# Swaps in a minibinder against a DNA ligase BRCT domain

The target is the BRCT domain of DNA ligase from Wolbachia pipientis subsp. Culex pipiens.

Target sequence: SSDSFLNNKIIVFTGKLRAMSRGEAKVRAKVLGAKISSSLSTKTDYLIAGEDPGSKYKKAMELGVEILDEEQWNRLC

Starting binder: MDPELKKLLTEMGILKARQYGMPSFAKAFYSLIEESTLKEQLEFMEDVAGGLDPKDKEQTRVVAELIELLKKLVAAQ

In silico complex, binder last:
């Protein structure tokens, strides 16, 4: 079960993470009850932006999706 | 599942759960693997390998063995 802050939150990862692969980050997010999406939408709660995040960074700003860097993400875990 | 693959994946789950201090990581990792094709598992391990601390001899060995085995199993499909 997951009683974390991230329970039922919709998360998109983009860019290269330093502490773990994106696959590993997705595993950790699933432990915490989050839902992982490959694409951004207005339903996305967080974009986790690693290095070189590409066009998803700007799209998140346009959609009003909260952007976290890897350090901020790790603090929520 | 190939018995050697299962053994190595089990080791990997334990090592990652220990690395991240997250006992549930192993269970979530195994669940993700069960949902994945052999090609997806190979991609996962190649991504992990790209981020490994080269001083982590145990994980380096296990990930290398997983990649080698997965390449053989994918080729045999």
């Amino acid at each position: 079960s997951s009683d974390s802050f991230l329970n039922n939150k919709i998360i998109v990862f983009t860019g290269k993470l330093r502490a773990m692969s994106r696959g590993e980050a997705k595993v950790r997010a699933k432990v915490l009850g989050a839902k992982i999406s490959s694409s951004l939408s207005t339903k996305t709660d967080y974009l986790i932006a690693g290095e070189d995040p590409g066009s998803k960074y700007k799209k998140a700003m346009e959609l009003g999706v909260e952007i976290l860097d890897e350090e901020q993400w790790n603090r929520l875990c | 599942m190939d018995p050697e693959l299962k053994k190595l994946l089990t080791e990997m789950g334990i090592l990652k759960a220990r690395q991240y201090g997250m006992p549930s990581f192993a269970k979530a990792f195994y669940s993700l693997i069960e949902e994945s094709t052999l090609k997806e598992q190979l991609e996962f391990m190649e991504d992990v390998a790209g981020g490994l601390d080269p001083k982590d001899k145990e994980q380096t060995r296990v990930v290398a063995e997983l990649i080698e085995l997965l390449k053989k199993l994918v080729a045999a499909q």

All structures and binding effects described here are computed by a model, not measured.

## Trial 1: F44M

F44M, in the binder's third helix, makes computed binding go down. The original phenylalanine rests against target G23, E24 and V27, and with methionine the model cannot place the binder reliably. A flat ring probably covers the surface around a glycine better than a flexible chain does. The starting design remains the current lead.

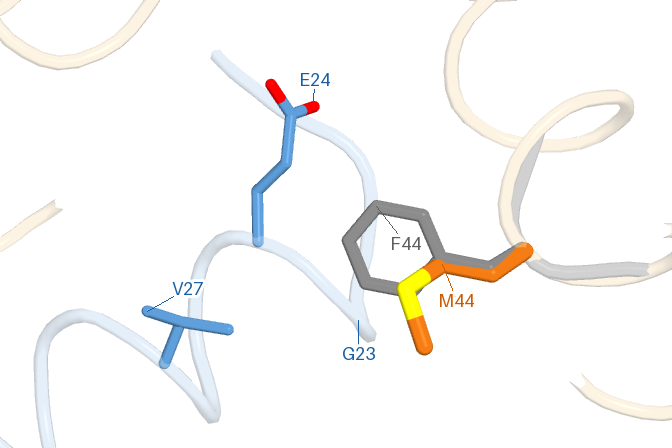
F44M laid onto the earlier design's pose, with the old side chain gray, the new one orange, and target G23, E24 and V27 blue. These views use one predicted model apiece and draw its polar contacts as dashes; the description keeps to bonds found in a majority of the models.

## Trial 2: Y20V/A28W

Y20V/A28W changes the first and second helices together, and the predicted effect is strongly negative. Binder Y20 had touched target M20 and hydrogen-bonded to target E24, while A28 only grazed target V27 and V31. The variant has no dependable bound arrangement. Losing the tyrosine's contacts, crowding the interface with tryptophan, or both could be responsible. Neither swap is kept.

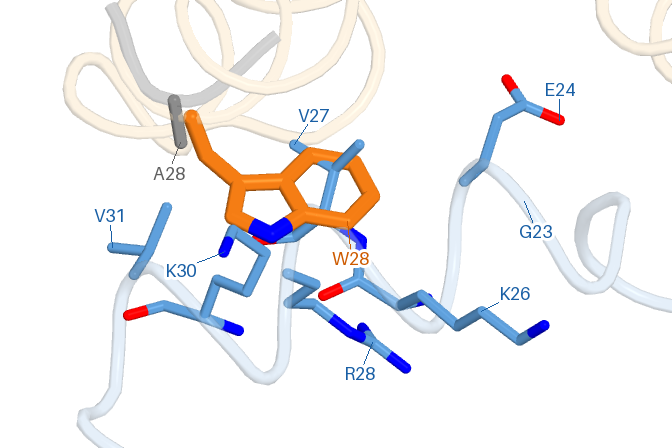
A28W laid onto the earlier design's pose, near target residues including V27, K30 and V31.

## Trial 3: V48L

With V48L in the third helix, the design is more likely to bind, by the model. Valine sat against target E24, whereas the longer leucine meets target G23, and the binder shifts. Binder F25 gains contact with target V31, A28 reaches target K30, and E40 hydrogen-bonds to target S38. In exchange, binder K16 loses its salt bridge to target E24, and Y20 leaves target M20. The benefit may come from the overall repositioning as much as from leucine's own contact. V48L joins the current lead.

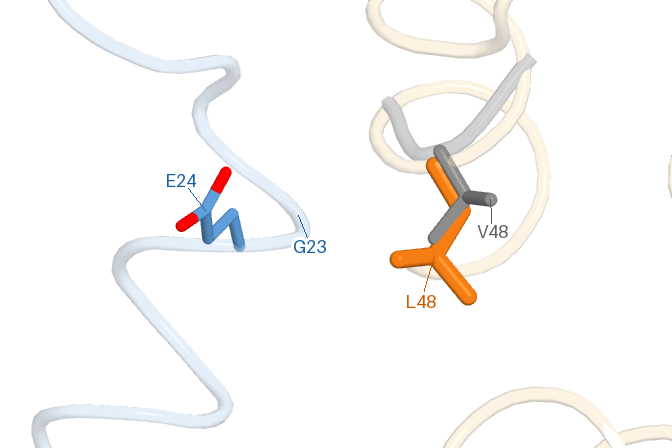
V48L beside target G23 and E24, with the old binder laid onto the new pose.

## Trial 4: A28K/D47K

A28K/D47K puts lysines in the second and third helices and is predicted to be very damaging. In the current lead, A28 lies against target K30 and V31, and D47 forms salt bridges with target R22 and K26. After the swaps, the binder's placement is uncertain. Both lysines would land near positive target side chains, so repulsion is a plausible cause, though the blame cannot be divided. The pair is dropped.

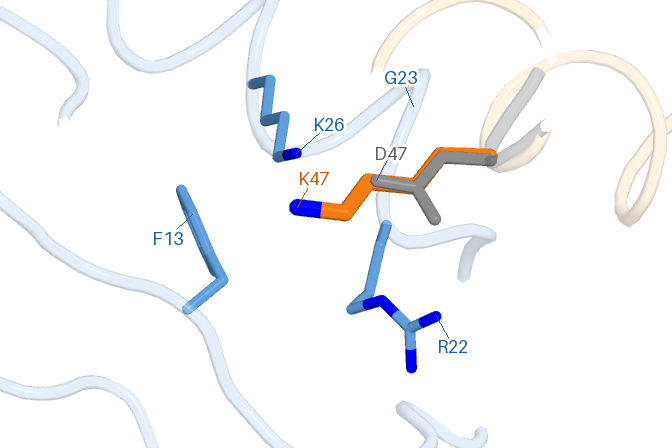
D47K laid onto the earlier design's pose, with target F13, R22, G23 and K26.

## Trial 5: G51Y

G51Y adds a large side chain to the third helix, and computed binding goes up. Glycine hardly reached target S21. Tyrosine lies along the target loop at L17, A19, M20 and S21, and hydrogen-bonds to target K16 and the backbone of L17.

Binder K16 also recovers its salt bridge with target E24, and Y20 returns to target M20, while F25 and E40 let go of target V31 and S38, respectively. The new grip on the loop likely explains the gain, and G51Y is carried forward.

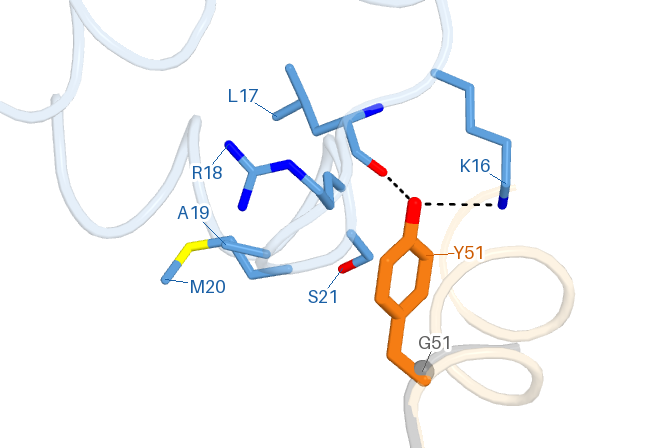
G51Y beside target K16 through S21, with the old binder laid onto the new pose.

## Trial 6: Y51H

Y51H tries a smaller ring at the same position, and computed binding goes down sharply. Histidine hydrogen-bonds to the target backbone at L17 and M20 and still touches M20 and S21, while binder D47 gains contact with target S21. However, the bond to target K16 disappears, along with the packing against L17 and A19. Backbone hydrogen bonds apparently cannot replace tyrosine's reach. Y51 stays.

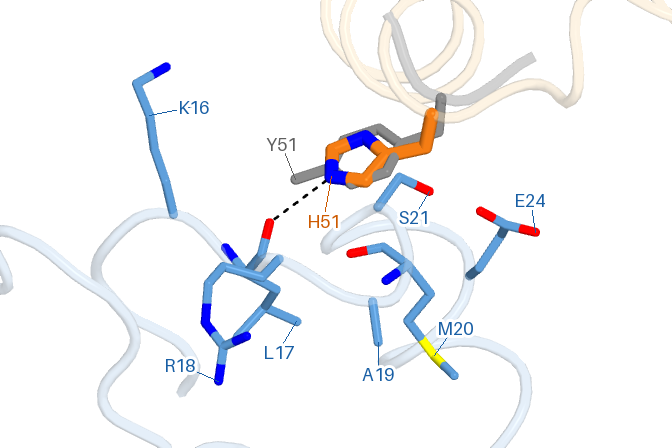
Y51H with target K16 through S21 and E24.

## Trial 7: S31E

S31E, in the second helix, is predicted to be advantageous. Serine made only glancing contact with target K30, but glutamate lies alongside that lysine and forms a salt bridge with it. The extra length and negative charge both seem suited to this positive spot on the target. The current lead now carries S31E/V48L/G51Y.

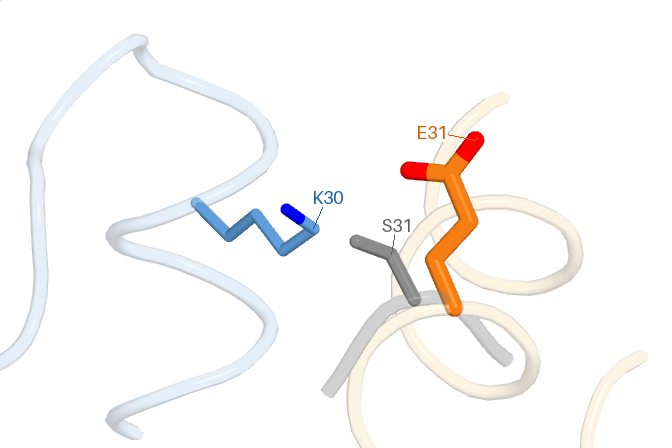
S31E next to target K30.

## Trial 8: S24E

S24E places another glutamate in the second helix and is predicted to be tolerated, with little change either way. Both serine and glutamate touch target V31, and the new charge finds no partner. That suggests an added acid is of little use without a positive group to pair with. The current lead keeps S24.

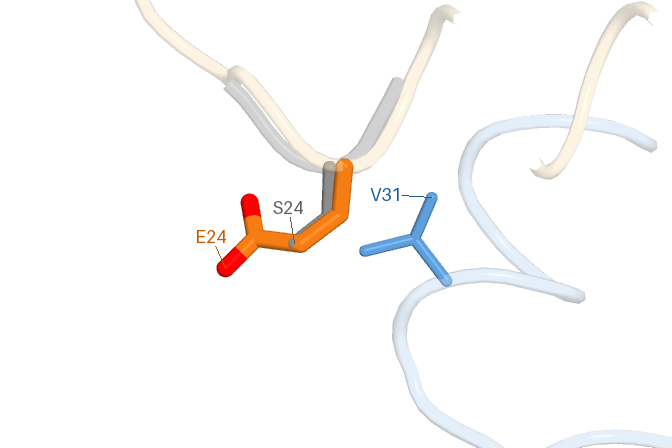
S24E next to target V31.

## Trial 9: M22E

For M22E, in the loop between the binder's first two helices, the predicted effect is about neutral. Methionine touched target R28 and V31. Glutamate keeps only V31 and makes no salt bridge to the arginine.

Nearby contacts reshuffle: target V31 trades binder S24 for A28, and target K30 gains contact with binder L32 while switching its salt bridge from binder E31 to E35. These gains and losses may simply cancel. The swap is not retained.

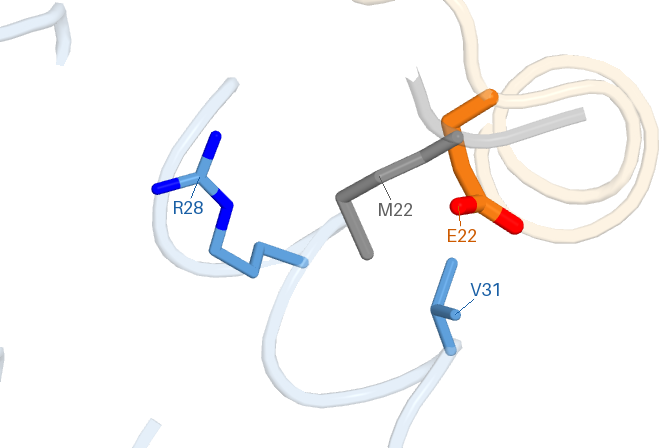
M22E with target R28 and V31.

## Trial 10: Y51F

Y51F removes the hydroxyl from the third helix's tyrosine, leaving the design much less likely to bind, by the model. Phenylalanine still covers the target loop from L17 to S21, and binder E35 gains a salt bridge with target K30, but the hydrogen bonds to target K16 and the L17 backbone are gone. Together with Y51H, this suggests that the site favors a full-sized ring with a polar tip. The current lead is unchanged.

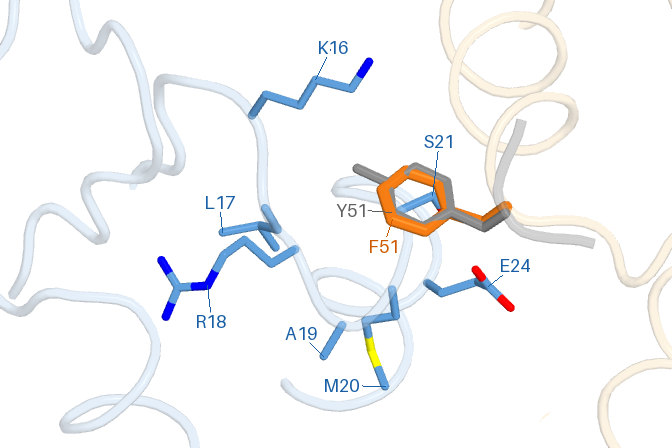
Y51F with target K16 through S21 and E24.

## Trial 11: L9F/D47E

L9F/D47E alters the first and third helices, and the predicted effect is positive. Neither residue at binder position 9 makes lasting contact with the target. D47 by now only skims target S21 and R22, whereas the longer E47 settles against both, forming a salt bridge with R22 and a hydrogen bond to its backbone.

Binder F25 also gains target R28 and F44 gains target E24, while binder A28 and E31 lose their hold on target K30. The contacts point toward D47E, but neither swap is tested alone. Both enter the current lead.

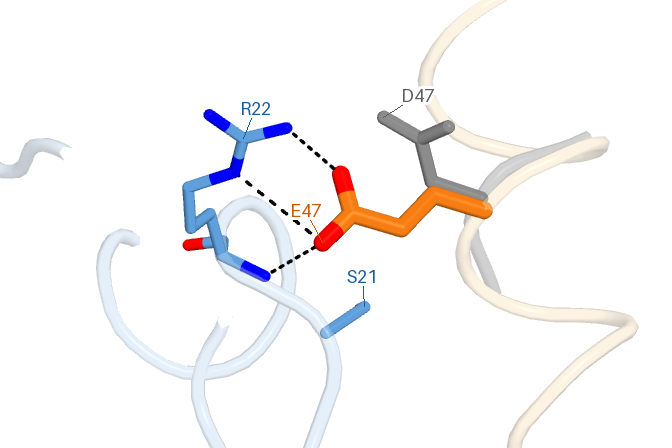
D47E with target S21 and R22.

## Trial 12: F44W

F44W enlarges a ring in the third helix and is predicted to be damaging. Phenylalanine contacts target G23 and E24. Tryptophan keeps G23, trades E24 for V27 and hydrogen-bonds to target S21. Binder A28 and E31 regain target K30, but E47 loses its packing against target R22. The bulkier ring may disturb the local fit enough to outweigh its new contacts, and F44 stays.

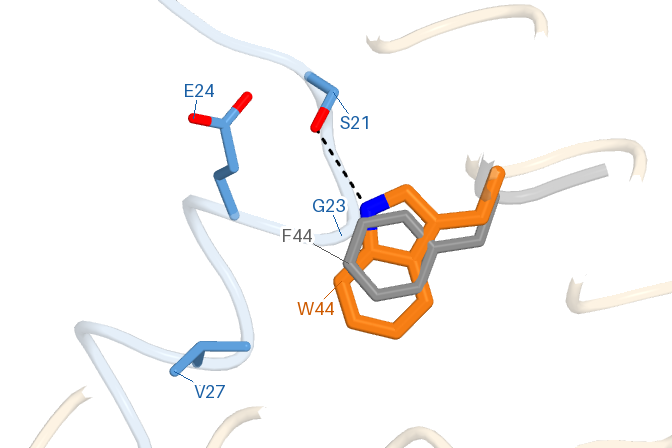
F44W with target S21, G23, E24 and V27.

## Trial 13: F44H

F44H puts a smaller, more polar ring in the same place, and computed binding goes down. Histidine loses target E24 and scarcely reaches G23. Since methionine and tryptophan also fall short, phenylalanine seems to offer the size, flatness and nonpolar surface that suit this patch. The swap is set aside.

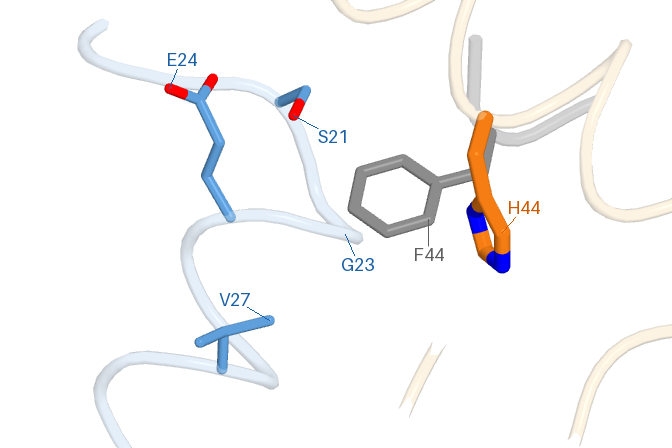
F44H with target S21, G23, E24 and V27.

## Trial 14: F29I

With F29I in the second helix, the design is less likely to bind, by the model. Both side chains touch target V27, so the direct contact does not explain the result. Elsewhere, binder L32 loses target V27 and F44 loses target E24, while binder M22 gains target L32 and Y51 gains target R18. The ring may help position its neighbors. The current lead keeps F29.

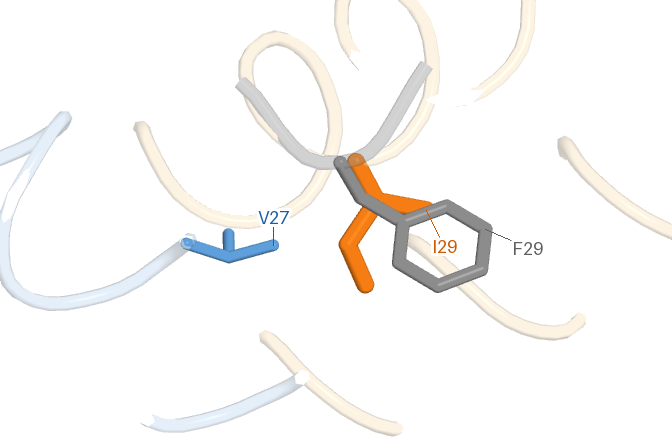
F29I next to target V27.

## Trial 15: S24R

S24R brings a positive charge to the second helix, and computed binding stays about level. Arginine touches target V31 just as serine does. With glutamate also tolerated, this position appears fairly indifferent to charge and length. S24R is not carried forward.

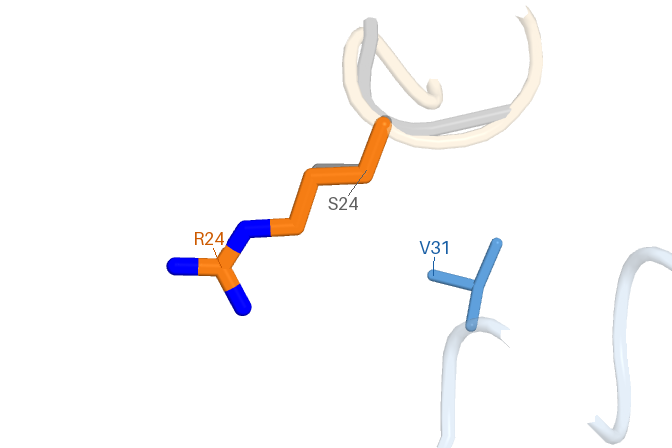
S24R next to target V31.

## Trial 16: K16N/L32S

K16N/L32S shortens side chains in the binder's first and second helices, and the predicted effect is strongly negative. Binder K16 had formed a salt bridge with target E24, and binder L32 had nestled against target V27 and K30. The model finds no convincing way to seat the variant. Losing the charge pair, the nonpolar contact or both could account for this, and neither swap is kept.

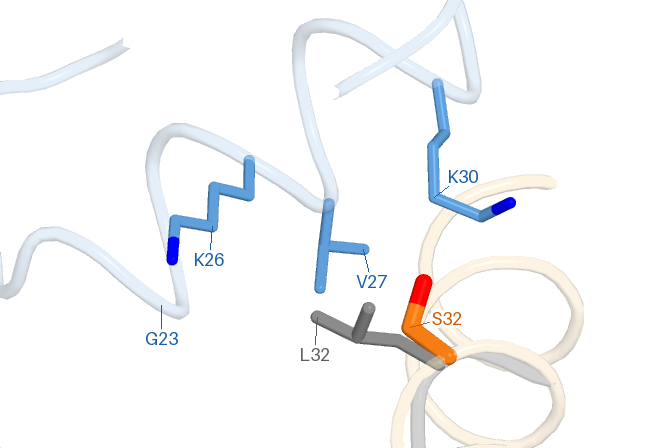
L32S laid onto the earlier design's pose, with target G23, K26, V27 and K30.

## The final design: L9F/S31E/D47E/V48L/G51Y

The best design of the series is the one from trial 11. By the model, it is far more likely to bind than the starting design, and its interface is predicted with confidence.

Final binder: MDPELKKLFTEMGILKARQYGMPSFAKAFYELIEESTLKEQLEFMEELAGYLDPKDKEQTRVVAELIELLKKLVAAQ

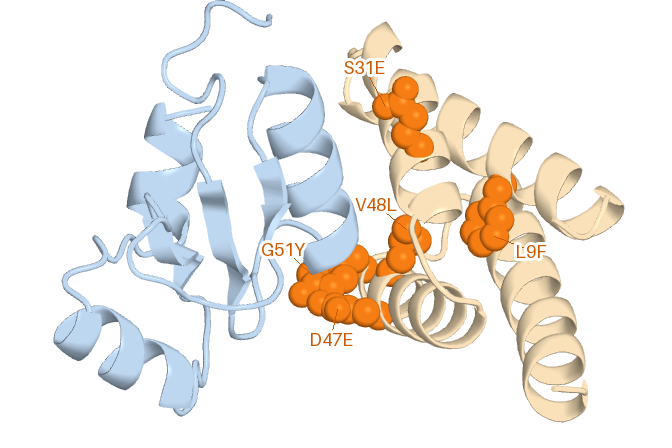
The whole final complex, with the target pale blue, the binder pale orange and the side chains that differ from the start as orange spheres.

## What this target wants from a binder

The predictions favor nonpolar cover over the target helix from G23 to V31, supplied by binder M22, F25, F29, L32, F44 and L48. Shape matters here: phenylalanine beats every alternative tried at positions 29 and 44, and leucine beats valine at 48.

For the adjoining target loop, they favor tyrosine at binder position 51, where it combines ring packing with hydrogen bonds to target K16 and L17. Binder Y20 plays a similar double role at target M20 and E24, though it is never changed alone.

Around this core, the modelled interface pairs opposite charges: binder K16 with target E24, binder E47 with target R22, and a second-helix glutamate with target K30. Binder E31 makes that last bridge when introduced, but E35 holds it in the final design. Binder position 24 accepts either charge, and glutamate at 22 brings no net change.

The predictions argue against histidine or phenylalanine at binder position 51. On the evidence of paired swaps, they also disfavor placing lysines at 28 and 47 near the target's positive residues, shrinking Y20 while enlarging A28, and trimming binder K16 and L32 to short polar side chains.